Mutating a minibinder against a PemK/MazF family toxin

Target sequence: MVRVNPGDVVLLPFPLDSEAEEPYKKRPVLVVGAEGRGPDEALVVVMVTGNPHRYARPRPGDVPLSDWQSVGLARESTVRSRRFWSAESAHVVHRIGAVSDATLETVRDLIVAIVRPSTTVNQAQTNGVG

Starting binder: RLSRRERIDRFFAAMKSPGRPKLSEEEVRRFFRDSAEDAADRLIRLGFPPEELREYAREVAEEFAEEFLALQ

Co-folded model of the target and the binder:
């Protein structure tokens, strides 16, 4: 069992490795949150990609990791906050490292922003109370 | 009704079978939809905004499913 915390980058099985002969391969993901205890602990994770085009030209919700070496990744990598997924702590192969607290906060804020896009028209100044 | 772990394990077991049959579009979409609903419920319990999150999670699940089906 590998201990896992929000902000960790871990290696776990992921079904969308389009480059492999098998549709199932272990890939790095960023842990956004964890729930439960022990072997039943579940994770919400977001995709980490080493695609150089994504690193060079991030799209909305992407967070390029300029500190990828300090995190422990093998190459320039990007967190894709839009691509979140439910995973199992029990499936974690090992912990690669962790992003900064600031990066984790940015990713969480981007998830919020995606689901509640900022509107400057009707709501910005008047939403103070329920 | 299967637990989240049981659903994931069954999906991966089906994909690992030698000479595996292609999963139907319906099976793939259901898997990713169920997984997205689990993720959304978990984010909500962690304090993320609830109603828009579920709808957005379904959109993400459709994107995952489309990518998976394109590779089959």
């Amino acid at each position: 069992m590998v201990r896992v915390n929000p902000g960790d980058v871990v290696l776990l099985p992921f079904p969308l490795d389009s480059e492999a002969e098998e549709p199932y391969k272990k890939r790095p993901v960023l842990v956004v949150g964890a729930e439960g205890r022990g072997p039943d602990e579940a994770l919400v994770v977001v995709m980490v990609t080493g695609n150089p085009h994504r690193y060079a030209r991030p799209r909305p919700g992407d967070v390029p990791l300029s500190d990828w070496q300090s995190v422990g990744l093998a190459r320039e990598s990007t967190v894709r906050s839009r691509r979140f997924w439910s995973a199992e702590s029990a499936h974690v192969v090992h912990r690669i490292g962790a992003v900064s607290d600031a990066t984790l906060e940015t990713v969480r804020d981007l998830i919020v922003a995606i689901v509640r896009p900022s509107t400057t028209v009707n709501q910005a100044q008047t939403n103070g109370v329920g | 009704r299967l637990s989240r772990r049981e659903r994931i394990d069954r999906f991966f077991a089906a994909m690992k079978s030698p000479g595996r049959p292609k999963l139907s579009e319906e099976e793939v979409r259901r898997f990713f939809r169920d997984s997205a609903e689990d993720a959304a419920d978990r984010l909500i319990r962690l304090g993320f905004p609830p109603e828009e999150l579920r709808e957005y999670a379904r959109e993400v699940a459709e994107e995952f499913a489309e990518e998976f089906l394109a590779l089959q």

The target was a PemK/MazF family toxin of a type II toxin-antitoxin system from Actinomycetes. The site centered on its strand F84 to E88, with hydrophobic patches around P15 and I111 to V115. The 72-residue binder covered it with three helices and a loop.

All structures and binding outcomes here are computed predictions rather than assay results. Each mutant was compared with the parent sequence, the best design up to that point, and mutations were carried forward only where stated.

1. K16R left predicted binding about the same. The lysine in binder helix 1 had rested against target Y24, whereas arginine found no lasting partner, suggesting that this contact contributed little.

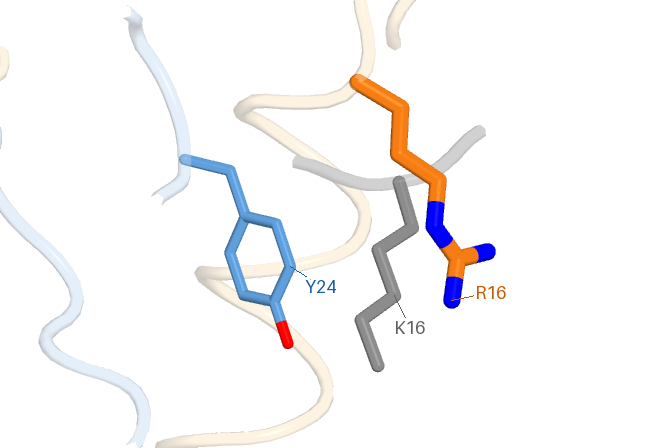
K16R beside target Y24, with the old side chain gray, the new one orange and target residues blue. Throughout, dashed lines are the polar contacts of just the one model drawn; the text counts only contacts that most of the models share.

2. F32E made no appreciable difference to predicted binding. In helix 2, the ring's contacts with target P15 and W85 gave way to contact with L16 and a salt bridge to R83. Binder E67 lost its own bridge to that arginine, so gains and losses may have canceled.

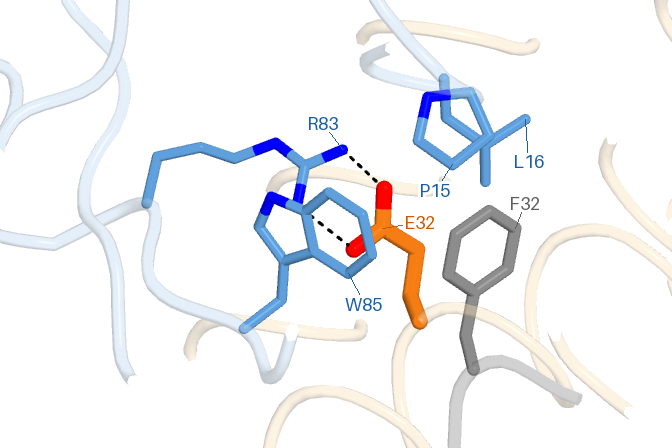
F32E with target P15, L16, R83 and W85.

3. R42I/L71A gave a large predicted gain and became the parent sequence. Isoleucine in helix 2 stayed against target E35 and V44 but gave up the E35 salt bridge and the contact with A42. Alanine in helix 3 no longer reached target S18. A compact hydrophobic group may suit the surface at target V44, though neither mutation was tested alone.

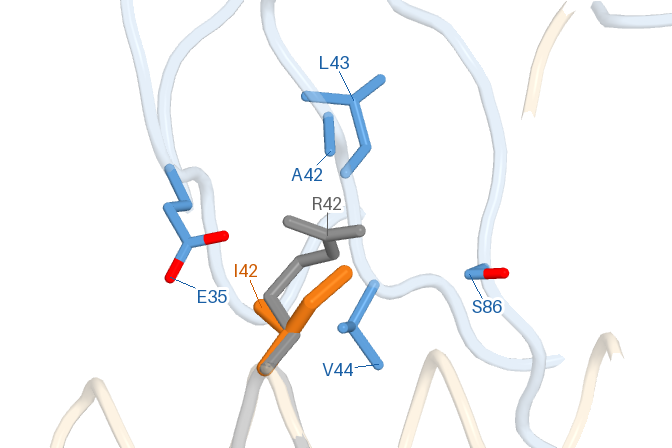
R42I with target E35, A42, L43, V44 and S86.

4. R7H was predicted to bind far worse. The helix 1 arginine had only grazed target S86, and histidine made no persistent contact. The contacts did not explain so large an effect.

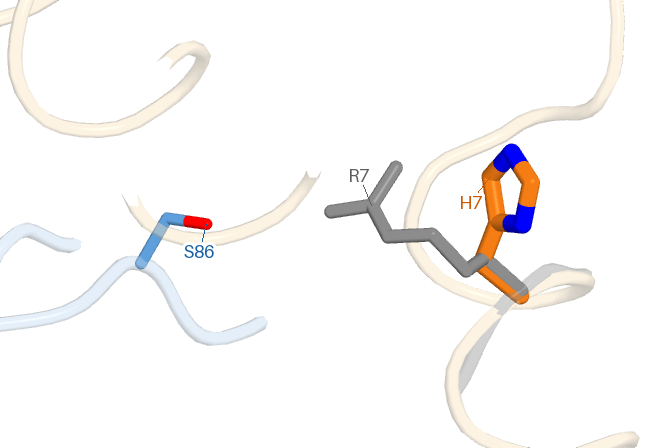
R7H beside target S86.

5. F32Y/L43F was a poorer predicted binder. In helix 2, tyrosine kept the contacts with target F14 and P15, while the new phenylalanine touched target I111 as well as V44 and F84. Binder A39 lost contact with those last two, perhaps through crowding, but either mutation could have been responsible.

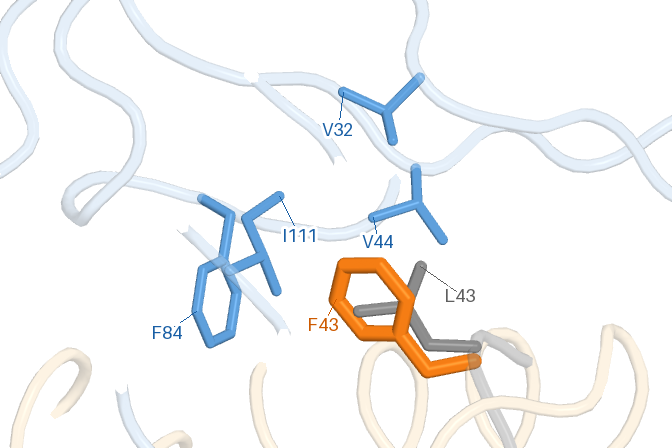
L43F with target V32, V44, F84 and I111.

6. R5K produced a predicted loss. The helix 1 arginine had formed salt bridges with target D40 and E88 and a hydrogen bond to the P39 backbone. Lysine merely lay against target E88. Positive charge alone apparently could not replace arginine's broad guanidinium group, which can bond in several directions.

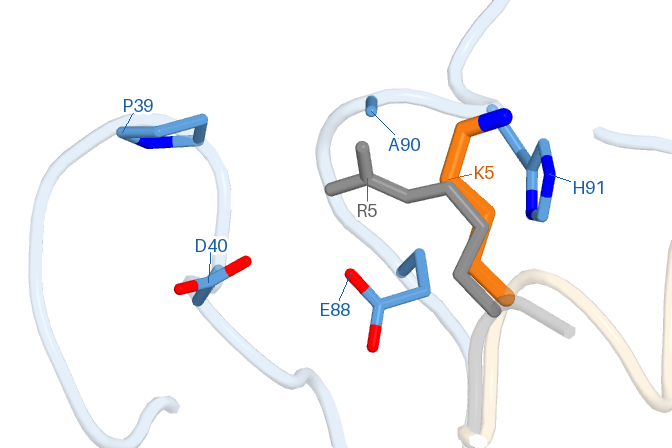
R5K with target P39, D40, E88, A90 and H91.

7. S35L was expected to be a stronger binder and was carried forward. This helix 2 position kept its backbone hydrogen bond to target S86, added a backbone-to-backbone bond there, and now touched W85. Leucine plausibly covered the tryptophan better than small, polar serine could. Binder R4 also gained contact with target S86 and A87.

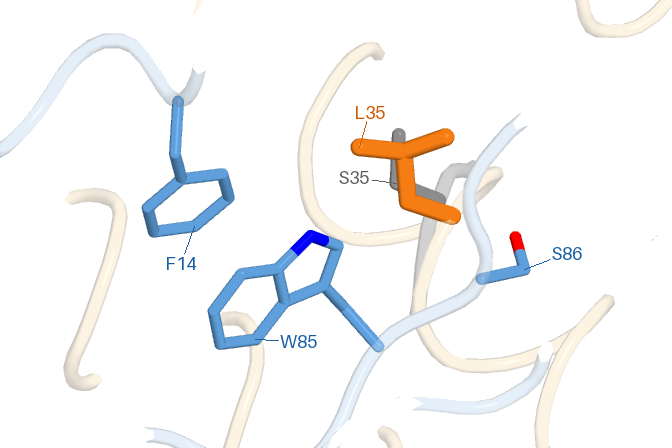
S35L with target F14, W85 and S86.

8. A36F brought a large predicted loss. Alanine in helix 2 had scarcely reached target F84, while phenylalanine met both F84 and W85. However, binder A39 and A57 lost their hold on target F84, suggesting that the ring intruded on space its neighbors needed.

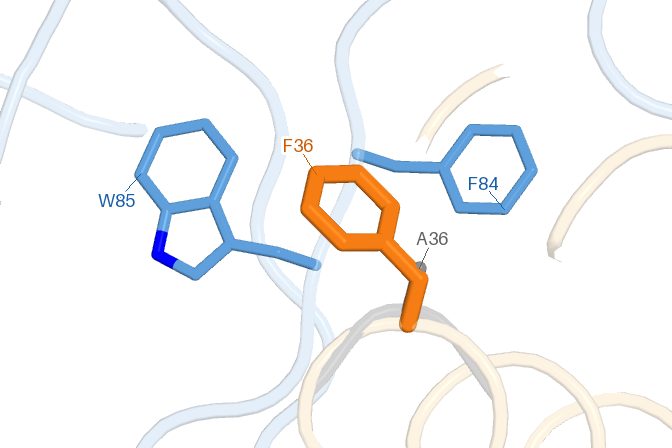
A36F with target F84 and W85.

9. R5S was predicted to bind worse. Serine touched target E88 and hydrogen-bonded to H91, but the salt bridges to D40 and E88 and the bond to P39 disappeared. As with lysine, losing arginine's polar network was the likely cost.

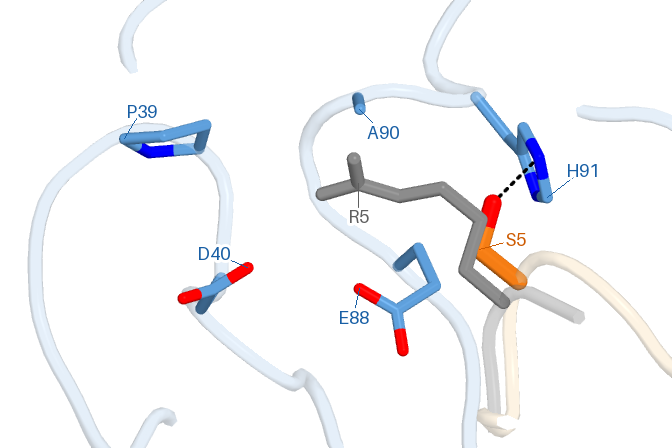
R5S with target P39, D40, E88, A90 and H91.

10. R4Q was a much poorer predicted binder. Glutamine in helix 1 hydrogen-bonded to target S86 but, being neutral, could not keep the salt bridge to E88. Binder R5 lost its bridge to that glutamate too, pointing to a need for charge pairing here.

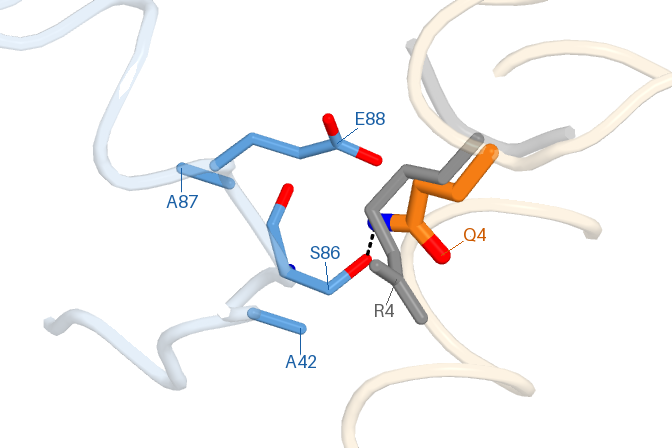
R4Q with target A42, S86, A87 and E88.

11. Y56I gave a predicted gain and joined the parent sequence. The helix 3 tyrosine had contacted target F84, I114 and V115 and hydrogen-bonded to the R82 backbone; isoleucine retained only V115. Meanwhile, binder L43 reached target F84, binder E59 formed a salt bridge with target R82, and binder V60 settled against the same arginine. The smaller side chain may have let its neighbors fit better.

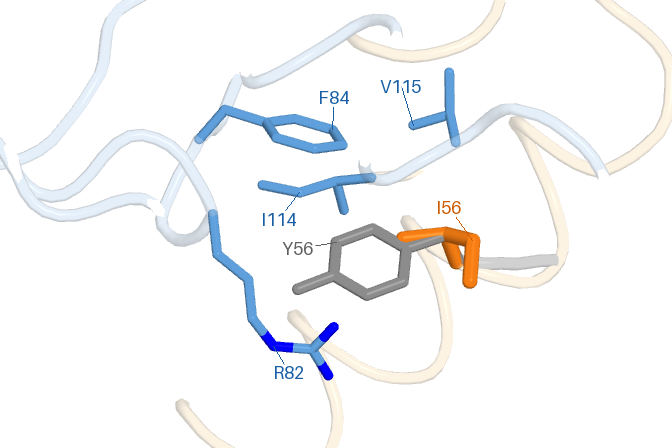
Y56I with target R82, F84, I114 and V115.

12. E51W was expected to bind about as well as the parent sequence. The loop glutamate had no stable partner, whereas tryptophan lay across target V112, V115, R116 and P117. Binder P49 lost contact with target V115, possibly offsetting the added coverage.

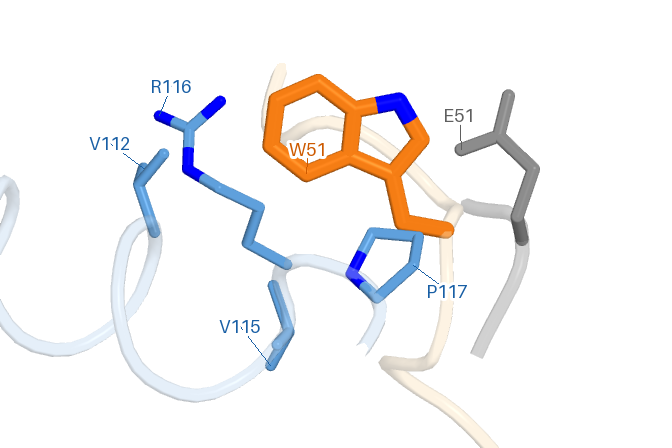
E51W with target V112, V115, R116 and P117.

13. With E52N, predicted binding was essentially unchanged. This loop residue traded contact with target P117 for a hydrogen bond to the V115 backbone, apparently an even exchange.

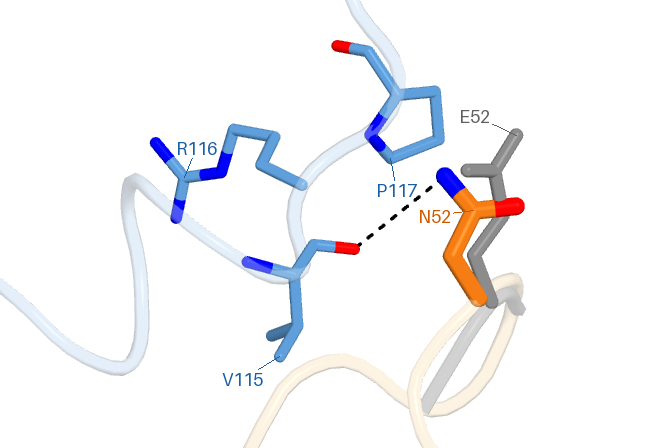
E52N with target V115, R116 and P117.

14. F48L was expected to be a far weaker binder. The loop phenylalanine had spanned R108, I111 and V112 on a target helix, while leucine reached only V112. Both side chains are hydrophobic, so the ring's breadth probably mattered.

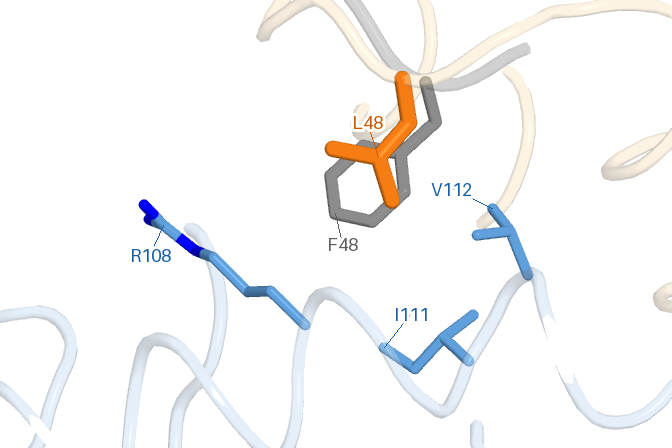
F48L with target R108, I111 and V112.

15. L35M led to a large predicted loss. Methionine restored the contact with target W85 and the backbone-to-backbone bond to S86, both absent since Y56I. Yet binder M15 lost target P15, and binder F32 lost target F14 and L16. The longer side chain may have disturbed that neighboring patch.

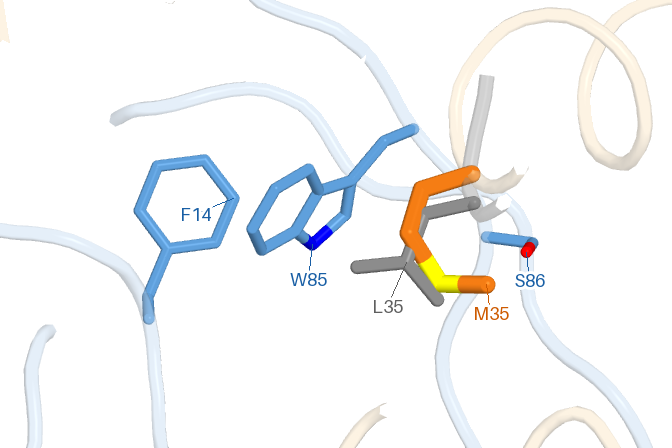
L35M with target F14, W85 and S86.

16. V60L was a poorer predicted binder. In helix 3, valine had leaned on target R82, whereas leucine met R83 and F84. Binder R4 and R5 lost contact with target A87 and H91, respectively, hinting that the extra bulk shifted the binder.

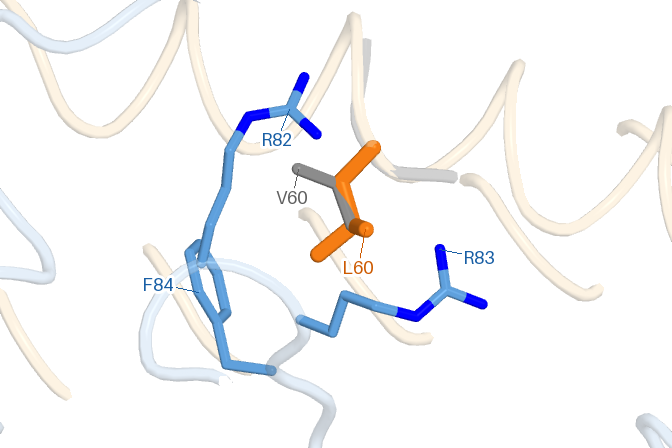
V60L with target R82, R83 and F84.

17. K16A/I56L was predicted to bind worse. Alanine gave up target Y24, while leucine touched target R82, F84 and I114 in addition to V115. This resembled the less favorable footprint of the earlier tyrosine, although the effects of the two mutations could not be separated.

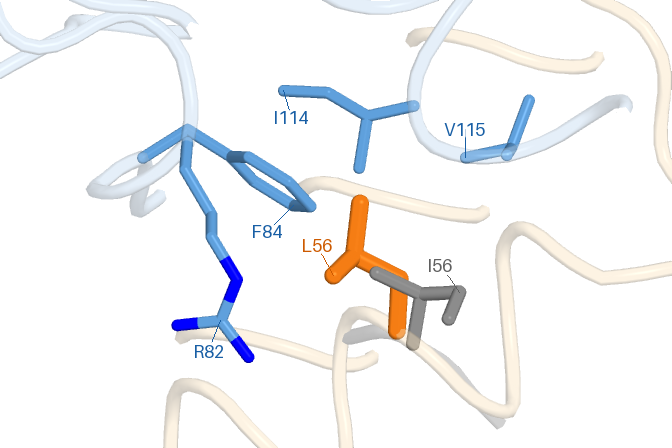
I56L with target R82, F84, I114 and V115.

18. A57F/F64I was expected to be a much weaker binder. In helix 3, the new phenylalanine kept target F84 and added I111. Isoleucine kept target R83 but lost the old ring's contacts with F14, L16 and W85. Crowding at position 57, lost coverage at 64, or both could have been responsible.

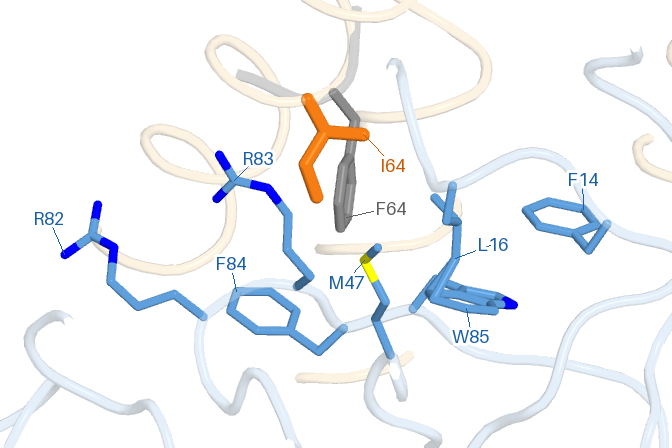
F64I with target residues including F14, L16, R83 and W85.

19. R5I/M15Y resulted in a large predicted loss. Isoleucine still touched target E88, with a backbone hydrogen bond, but lacked arginine's salt bridges. Further along helix 1, tyrosine engaged target P23 and Y24 in place of P15 and K25. The result agreed with the other R5 replacements, though M15Y may have contributed.

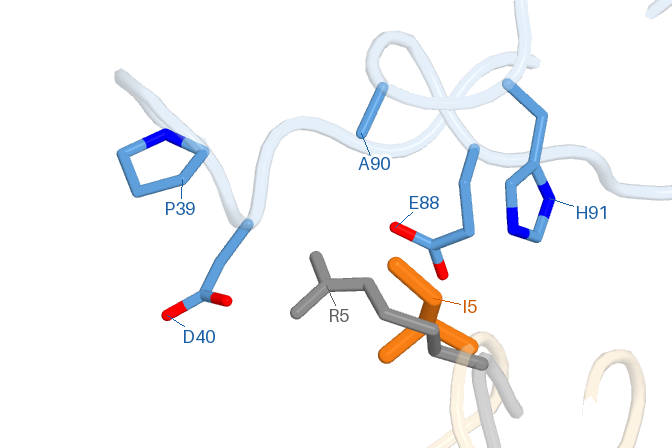
R5I with target P39, D40, E88, A90 and H91.

The best design was mutant 11, which carried S35L/R42I/Y56I/L71A. It was predicted to bind far better than the starting binder, with a confidently modelled interface.

Final binder: RLSRRERIDRFFAAMKSPGRPKLSEEEVRRFFRDLAEDAADILIRLGFPPEELREIAREVAEEFAEEFLAAQ

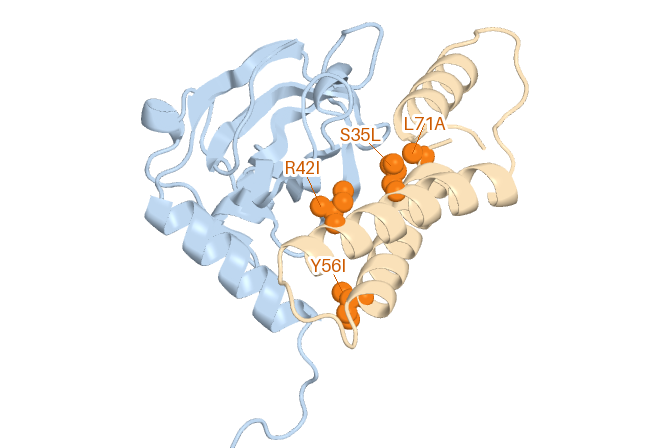
The final complex, with the target pale blue, the binder pale orange and side chains that differ from the start as orange spheres.

The predictions favored arginine at binder positions 4 and 5, facing the acidic patch of target D40 and E88, and preferred it to histidine at 7 for unclear reasons. They favored phenylalanine at 48 against the target helix, and possibly at 64 against target F14, L16 and W85. Moderately sized hydrophobic residues suited the center: leucine at 35, isoleucine at 56, and isoleucine at 42, the last tested only with L71A. Binder positions 16, 32, 51 and 52 each tolerated a substitution.

The predictions argued against methionine at 35 and against extra bulk near target F84, at binder positions 36 and 60 and less certainly at 43 and 57. There they favored side chains small enough to preserve their neighbors' contacts.